The target is a bacterial protein annotated as an (S)-ureidoglycine aminohydrolase cupin domain-containing protein, and the sequence here may be just one domain of it. The binder is an antibody Fv.

Target sequence: MTAPAYSTSVDSDAYEPFEAGVVNWLRQDDDVAAGIWVCRPEEQPGIHEAEFEKNETIYIIEGRVRVEIVGGETYELGPGDSAAFVKGTVGRWKVLEAVKEFFVYS

Starting antibody: VH: QVQLVQSGAEVKKPGSSVKVSCKASGGSSSSGTYIWVRQAPGQGLEWMGRISLIFGITNYAQKFQGRVTITADKSTTTAYMELSSLRSEDTAVYYCARYGNFYKPYEDLDWGQGTLVTVSS VL: DIQMTQSPSTLSASVGDRVTITCRASQSVKNGLAWYQQKPGKAPKLLIYKASNLASGVPSRFSGSGSGTEFTLTISSLQPDDFATYYCQQSKTYPYTFGQGTKLEIK

Folding the sequences together gives this model.
Amino acid sequence: MTAPAYSTSVDSDAYEPFEAGVVNWLRQDDDVAAGIWVCRPEEQPGIHEAEFEKNETIYIIEGRVRVEIVGGETYELGPGDSAAFVKGTVGRWKVLEAVKEFFVYS
Amino acid sequence: QVQLVQSGAEVKKPGSSVKVSCKASGGSSSSGTYIWVRQAPGQGLEWMGRISLIFGITNYAQKFQGRVTITADKSTTTAYMELSSLRSEDTAVYYCARYGNFYKPYEDLDWGQGTLVTVSS
Amino acid sequence: DIQMTQSPSTLSASVGDRVTITCRASQSVKNGLAWYQQKPGKAPKLLIYKASNLASGVPSRFSGSGSGTEFTLTISSLQPDDFATYYCQQSKTYPYTFGQGTKLEIK
């Protein structure tokens, strides 16, 4: 049983709690996990280090985040910016302004 | 794949506090959410609260607000639940559980063995 | 808080029977509904998540359906290992409240 298409909206009421902030899942199956993440700085205070367990591609709809790659570059991403991080990368994350982010894990 | 081991059973007097630990080993322990659930003898499951391991962010059921404190220690991969002002109706088995796979949390839900806390005079 | 109400509280059945347990939420939880099995002295075991998805390692005789406020767990052909207490839990918003449980007993 396979859905022929998926859709969601930043304004949907389908948000549910996430590790920090809330998430509105577009797709969540064995192949792909994708959705819209909404988080205010106070909901993810400080800088948090995490390893990417999958490839992650993001697009910033609103707000601003900083991602410091351990052993690599620092990215400050705002509205309209995209980035992709390879599985196994270790990043240090900080939400600078209340963010709405589309993400895909693949 | 993640194994959760809880601290041992405790007998407590009314008005005191108890702190139960839940140590994770195996798998990725750098992310995930720990939850605490209790079950009084012969009764159903009751969700108490949760903590994000990475962020330290907590949410508590209203019933326990002001009496429960959930903490985590990232360096030892251990979560703690402390319940204060104990009453006889707090006698229960306290379970921890952990979602380690944040993009598929329901597929990696692991449970601890439970900790019996008995509150009696 | 969202109240979850299960029915029946106790169900007697024989091996091979088809069994259905119902769970009702006090407000819509969309598809945010999980089912757990618990045997005496053991931690709960996840069976179904997001209303209808079978958890890893769970036999295919278990299935879930429903959305919004009304949900069902079905066991298509009851086995001896299935005699246990079953709980629903909403997973739409904190606190993730449980139903009161349904004890499935051997007839």

The site includes a loop running from target D13 to A20, the stretch around Q28 to D30, and nearby strands carrying H48 and Y105. Residues are numbered sequentially along each chain, not by an antibody scheme.

All structures and binding effects here are computed with a model, not measured. Each trial is compared with the parent sequence, meaning the best design up to that point.

Problem: Trial 1 makes heavy-chain Y103F in CDR-H3. What follows from removing the hydroxyl?

Solution: The modelled interface deteriorates, and the mutation is dropped. The tyrosine packs against target A33, K54 and Y105, while its backbone hydrogen-bonds to target Q28. The phenylalanine variant cannot be placed reliably, so its contacts are unknown. The hydroxyl may matter, but it has no identified partner that would explain the result.

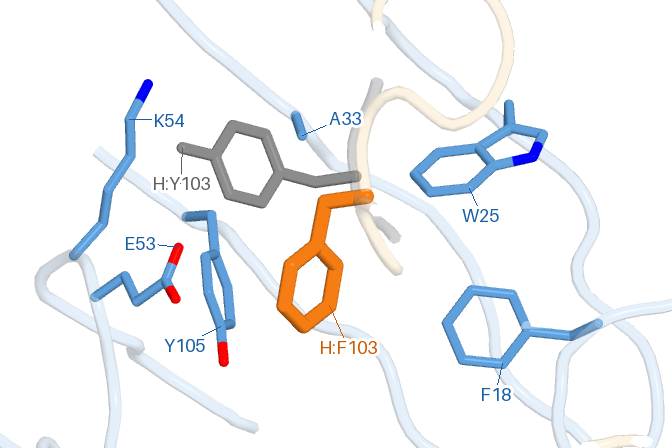
Heavy-chain Y103F near target W25, A33, K54 and Y105, with the old side chain gray, the new one orange and target residues blue. The close-ups each come from a single predicted structure, whose polar contacts are dashed; some don't hold up in repeat predictions, and the text doesn't count them.

Problem: Trial 2 puts a side chain on a CDR-H1 glycine with heavy-chain G32L. How does the design respond?

Solution: The mutation is predicted to diminish binding and is not kept. The glycine backbone hydrogen-bonds to target E19, and the leucine variant yields no trustworthy pose. A bulky side chain may crowd this spot or bend the loop away from the glutamate.

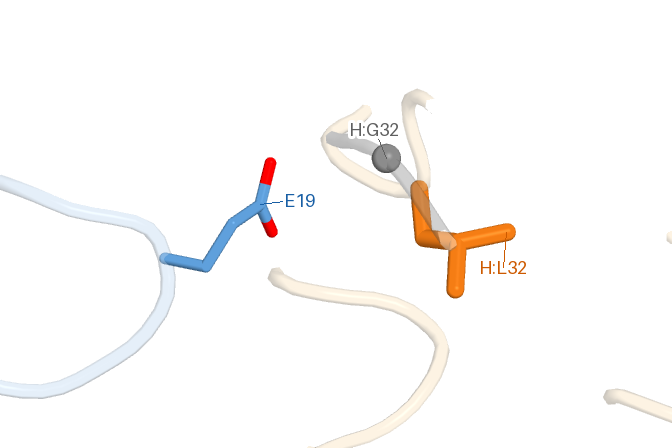
Heavy-chain G32L beside target E19.

Problem: Trial 3 combines heavy-chain S31V/Y103E, in CDR-H1 and CDR-H3. What is the effect?

Solution: The predicted effect is strongly negative, so the parent sequence stays. Heavy-chain S31 only grazes target E53, whereas heavy-chain Y103 has extensive packing to lose. Trading its ring for a negative charge near an acidic surface is a plausible cause, but the pose is uncertain and the two mutations cannot be separated.

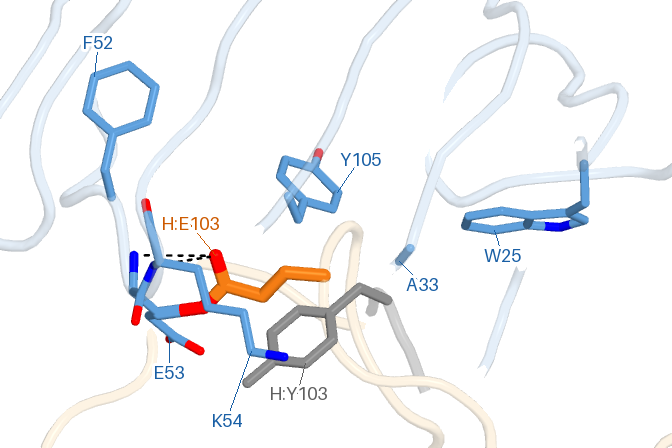
Heavy-chain Y103E with target W25, A33, F52, E53, K54 and Y105.

Problem: Trial 4 tries heavy-chain S31K alone. What does a lysine do here?

Solution: It is expected to enhance affinity, and it joins the parent sequence. Where serine hardly reaches target E53, lysine packs against it, forms a salt bridge with it and hydrogen-bonds to the backbone of target E51. Length and positive charge apparently suit this acidic edge, outweighing the loss of packing between heavy-chain K104 and target D30.

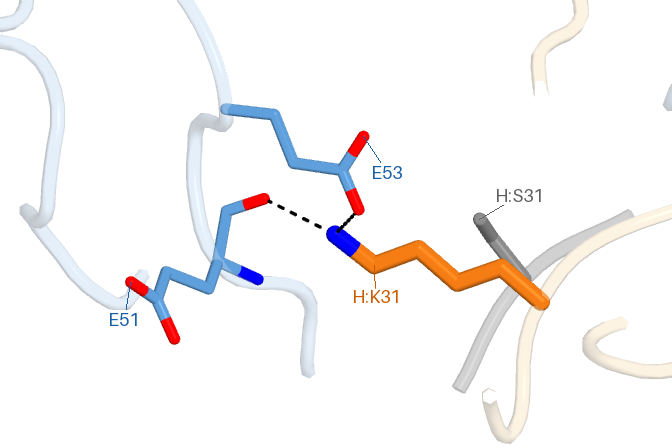
Heavy-chain S31K with target E51 and E53.

Problem: Trial 5 makes light-chain G32N in CDR-L1. How does replacing this glycine turn out?

Solution: The modelled interface improves, and the mutation is carried forward. Glycine has no stable contact with the target, but asparagine packs on target E16 and hydrogen-bonds to it. Light-chain K30 also gains packing on target A14. The small amide seems to fill an unused space while giving the glutamate a polar partner.

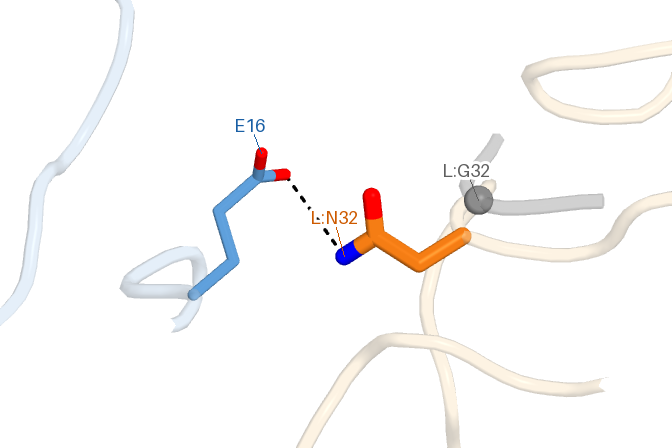
Light-chain G32N beside target E16.

Problem: Trial 6 swaps an aromatic side chain in CDR-H3 for an aliphatic one, heavy-chain F102L. Does it matter?

Solution: Predicted binding is about the same, and the parent sequence stands. Phenylalanine packs on target F18, E19 and Y105, while leucine keeps only E19. The ring's extra contacts therefore appear to contribute little.

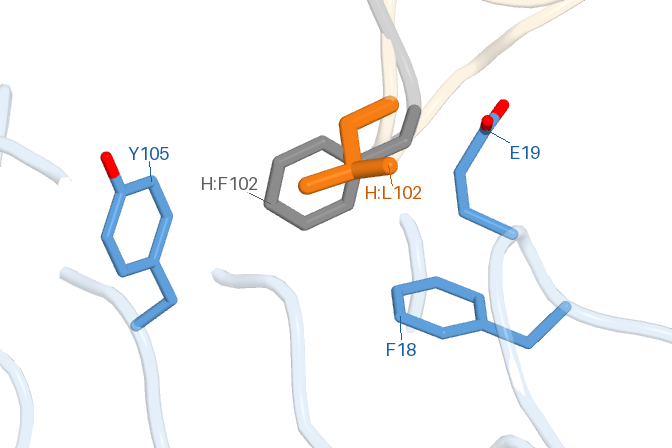
Heavy-chain F102L with target F18, E19 and Y105.

Problem: Trial 7 shortens a CDR-H2 side chain with heavy-chain I57A. What happens?

Solution: The predicted effect is neutral, so the mutation is not adopted. Isoleucine rests on target A20 and P45, and alanine reaches only A20. Meanwhile heavy-chain S52 gains packing on target E19. Either this compensates, or bulk at position 57 is of little importance.

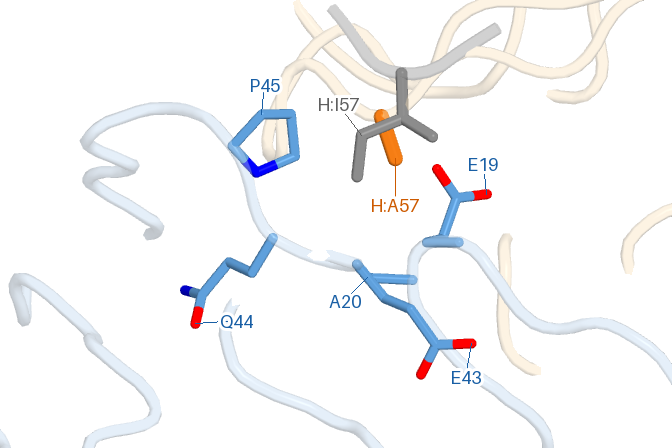
Heavy-chain I57A with target E19, A20, E43, Q44 and P45.

Problem: Trial 8 pairs heavy-chain I54R with light-chain N32K. What do these added positive charges do?

Solution: Expected affinity hardly moves, and neither mutation is kept. The isoleucine only brushes target H48, whereas arginine forms a salt bridge with target E19. The lysine still packs on target E16 and replaces the asparagine's hydrogen bond with a salt bridge.

However, heavy-chain T33 loses its hydrogen bond to E19, and light-chain K50 loses its salt bridge with E16. The new charges seem to displace existing partners of these glutamates, leaving no net gain.

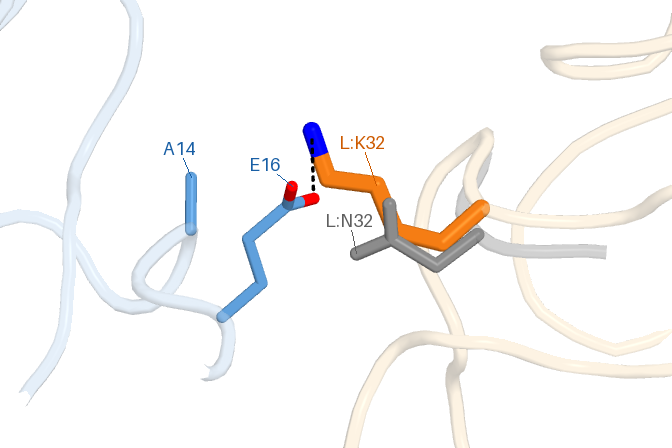
Light-chain N32K with target A14 and E16.

Problem: Trial 9 removes a charge from CDR-L1 with light-chain K30T. How does the design fare?

Solution: The modelled interface holds roughly level, and the parent sequence is retained. Threonine still packs on target D13 but gives up the lysine's salt bridge to it and the packing on target A14. Light-chain N32 also loses its hydrogen bond to target E16. The contacts do not explain why these losses cost so little.

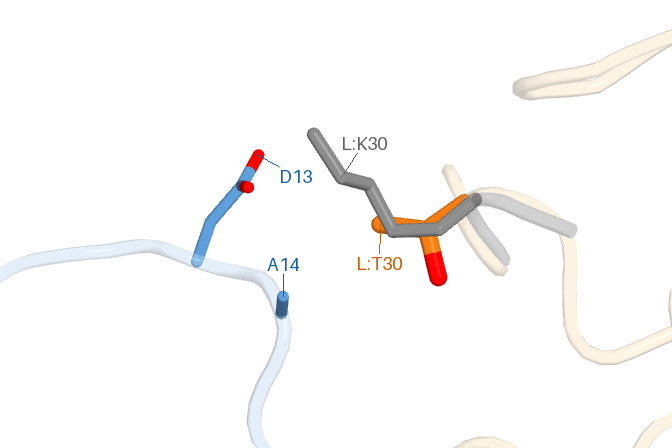
Light-chain K30T with target D13 and A14.

Problem: Trial 10 exchanges one basic residue for another in CDR-L3, light-chain K92R. Are they interchangeable?

Solution: The exchange is expected to reduce affinity and is rejected. Both residues hydrogen-bond to the backbone of target D13 and Y15, so the contacts offer no explanation. Lysine's compact tip may simply fit this loop better than arginine's broad, flat one.

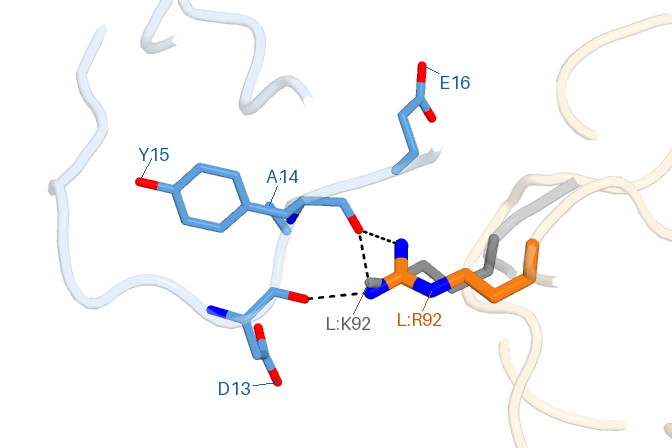
Light-chain K92R with target D13, A14, Y15 and E16.

Problem: Trial 11 combines heavy-chain Y103W with light-chain Y94R in CDR-L3. What is the net result?

Solution: Predicted binding is essentially unchanged, and the pair is set aside. Tryptophan preserves the tyrosine's contacts and adds packing on target W25. Arginine trades packing on target P17 for a hydrogen bond to the backbone of target F18.

Elsewhere, heavy-chain I54 and Y99 gain hydrogen bonds to target H48 and E19 respectively, and heavy-chain F55 shifts its packing from H48 to F18. Light-chain N32 and K92 lose their respective hydrogen bonds to target E16 and D13. Gains and losses may cancel.

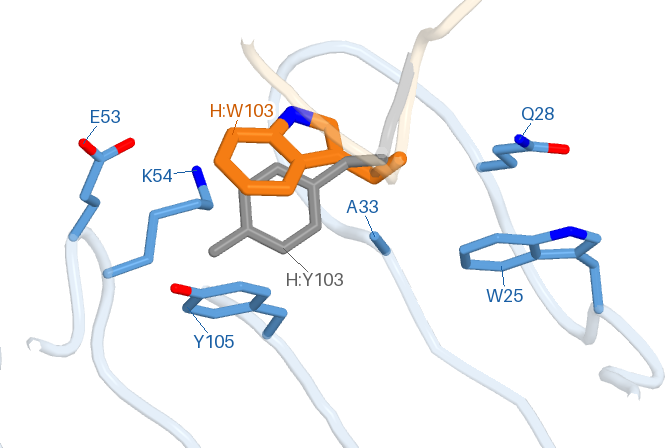
Heavy-chain Y103W with target W25, Q28, A33, E53, K54 and Y105.

Problem: Trial 12 changes neighbouring residues with heavy-chain F102K/Y103W. How does this combination do?

Solution: The predicted effect is neutral, leaving the parent sequence in place. Lysine packs on target F18 and Y105 but loses the phenylalanine's contact with target E19, and it forms no salt bridge. Tryptophan keeps the tyrosine's contacts and adds target E53. Heavy-chain T33 and S52 lose their hydrogen bonds to E19, and heavy-chain I57 leaves target A20. Tryptophan looks tolerable, although it is never tested alone.

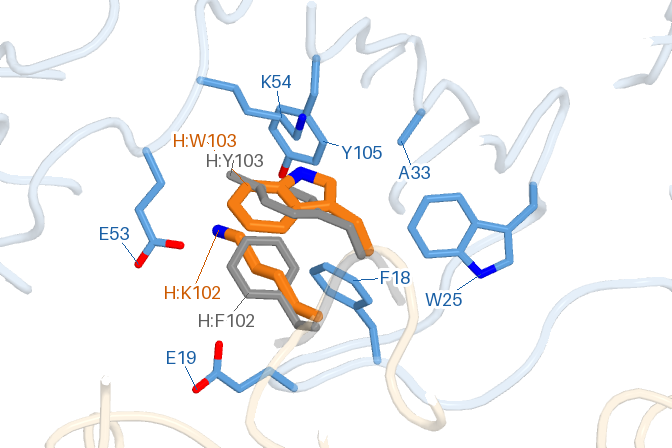
Heavy-chain F102K/Y103W with target F18, E19, W25, A33, K54 and Y105.

Problem: Trial 13 tries a smaller polar ring, heavy-chain Y103H. What is the outcome?

Solution: The modelled interface deteriorates, and tyrosine stays. Histidine keeps the backbone hydrogen bond to target Q28 and the packing on target Y105, but no longer reaches target A33 or K54. Heavy-chain T33 also loses its hydrogen bond to target E19, and heavy-chain I57 its packing on target A20. The ring is probably too small to cover this surface.

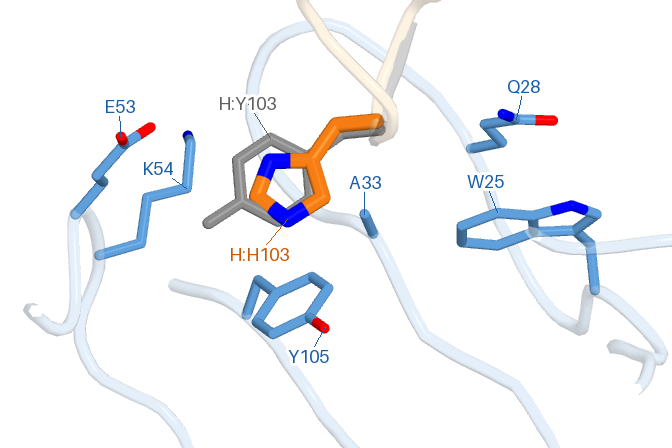
Heavy-chain Y103H with target W25, Q28, A33, E53, K54 and Y105.

Problem: Trial 14 tests a flexible hydrophobic side chain, heavy-chain Y103M. How does it compare?

Solution: Methionine is predicted to diminish binding and is discarded. It retains the backbone bond to target Q28 and packs on target K54 and Y105, but misses target A33. Light-chain K30 also loses contact with target A14. Taken together, the variants suggest that position 103 prefers a large ring bearing a polar group, as in tyrosine or tryptophan.

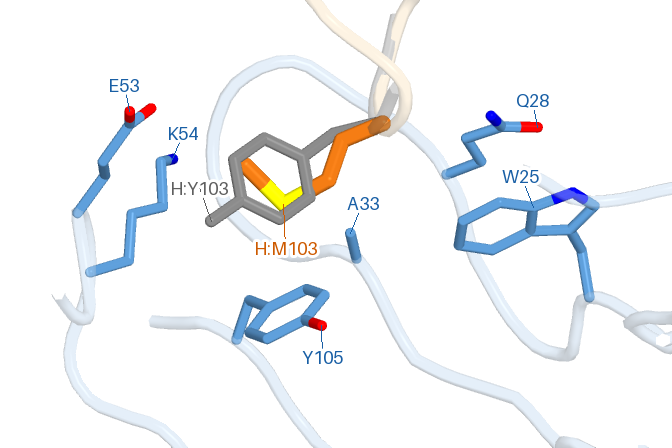
Heavy-chain Y103M with target W25, Q28, A33, E53, K54 and Y105.

Problem: Trial 15 makes two conservative CDR-H2 mutations, heavy-chain I54L/I57V. What do they change?

Solution: Together they are predicted to boost binding, and both enter the parent sequence. Leucine packs on target A50, where isoleucine only skims target H48. Valine gives up packing on target A20 and P45 and lies lightly against target E19 and E43. Heavy-chain S52 gains packing on E19, as it does with I57A. The loop may settle more snugly, but neither mutation can be credited individually.

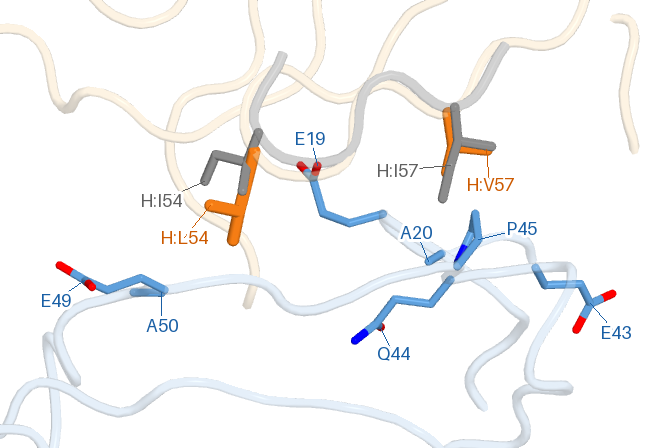
Heavy-chain I54L/I57V with target E19, A20, E43, P45 and A50.

Problem: Trial 16 combines heavy-chain F102I with light-chain Y94F. What is their effect?

Solution: The predicted effect is positive, and both are kept. Their own partners stay the same: isoleucine packs on target F18 and E19, and phenylalanine on target P17.

The differences lie nearby. Heavy-chain R50 gains a hydrogen bond to the backbone of target F18, and heavy-chain Y99 gains one to target E19. Heavy-chain Y103 exchanges packing on target K54 for packing on target F103. The trimmed side chains may let their neighbours fit better, though the share of each mutation is unknown.

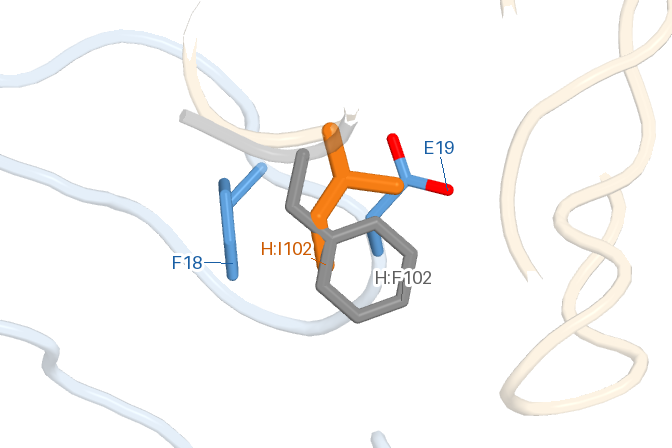
Heavy-chain F102I with target F18 and E19.

The best design overall carries heavy-chain S31K/I54L/I57V/F102I and light-chain G32N/Y94F. Its modelled interface is confidently placed and greatly improved over the start.

Final antibody: VH: QVQLVQSGAEVKKPGSSVKVSCKASGGSSSKGTYIWVRQAPGQGLEWMGRISLLFGVTNYAQKFQGRVTITADKSTTTAYMELSSLRSEDTAVYYCARYGNIYKPYEDLDWGQGTLVTVSS VL: DIQMTQSPSTLSASVGDRVTITCRASQSVKNNLAWYQQKPGKAPKLLIYKASNLASGVPSRFSGSGSGTEFTLTISSLQPDDFATYYCQQSKTFPYTFGQGTKLEIK

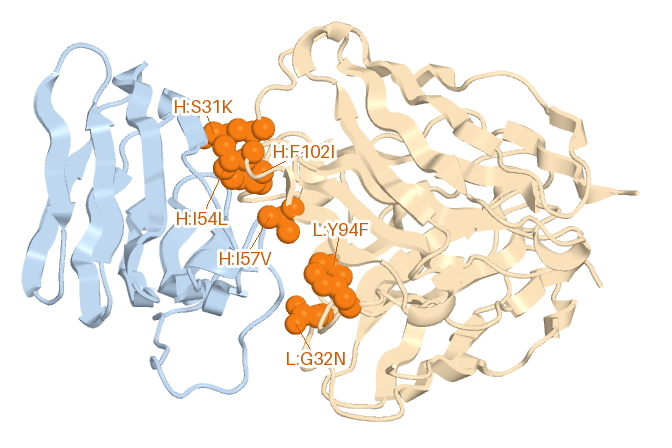
The whole final complex, with the target pale blue, the binder pale orange and side chains that differ from the start as orange spheres.

The predictions favor a binder that surrounds the target's acidic loop with hydrogen-bond donors. Target E19 is central, engaged by heavy-chain T33, S52 and Y99, with heavy-chain R50 holding the adjoining backbone. Target E16 suits light-chain N32 and K50, and the backbone of target D13 and Y15 suits lysine at light-chain 92. Lysine is also favored at heavy-chain 31, although in the final model it keeps its hydrogen bond to the backbone of target E51 without the E53 salt bridge. Heavy-chain K104 pairs with target D30.

For packing, the predictions favor tyrosine at heavy-chain 103, lying on target W25, A33, F103 and Y105, and retain heavy-chain F55 against target A20, Q44 and H48. Medium-sized aliphatic residues suit heavy-chain 54, 57 and 102, with the latter two fairly tolerant, and phenylalanine at light-chain 94 covers target P17.

The predictions argue against leucine at heavy-chain 32, arginine at light-chain 92, and smaller replacements for heavy-chain Y103, even phenylalanine. Extra positive charges aimed at glutamates that already have partners bring no predicted gain.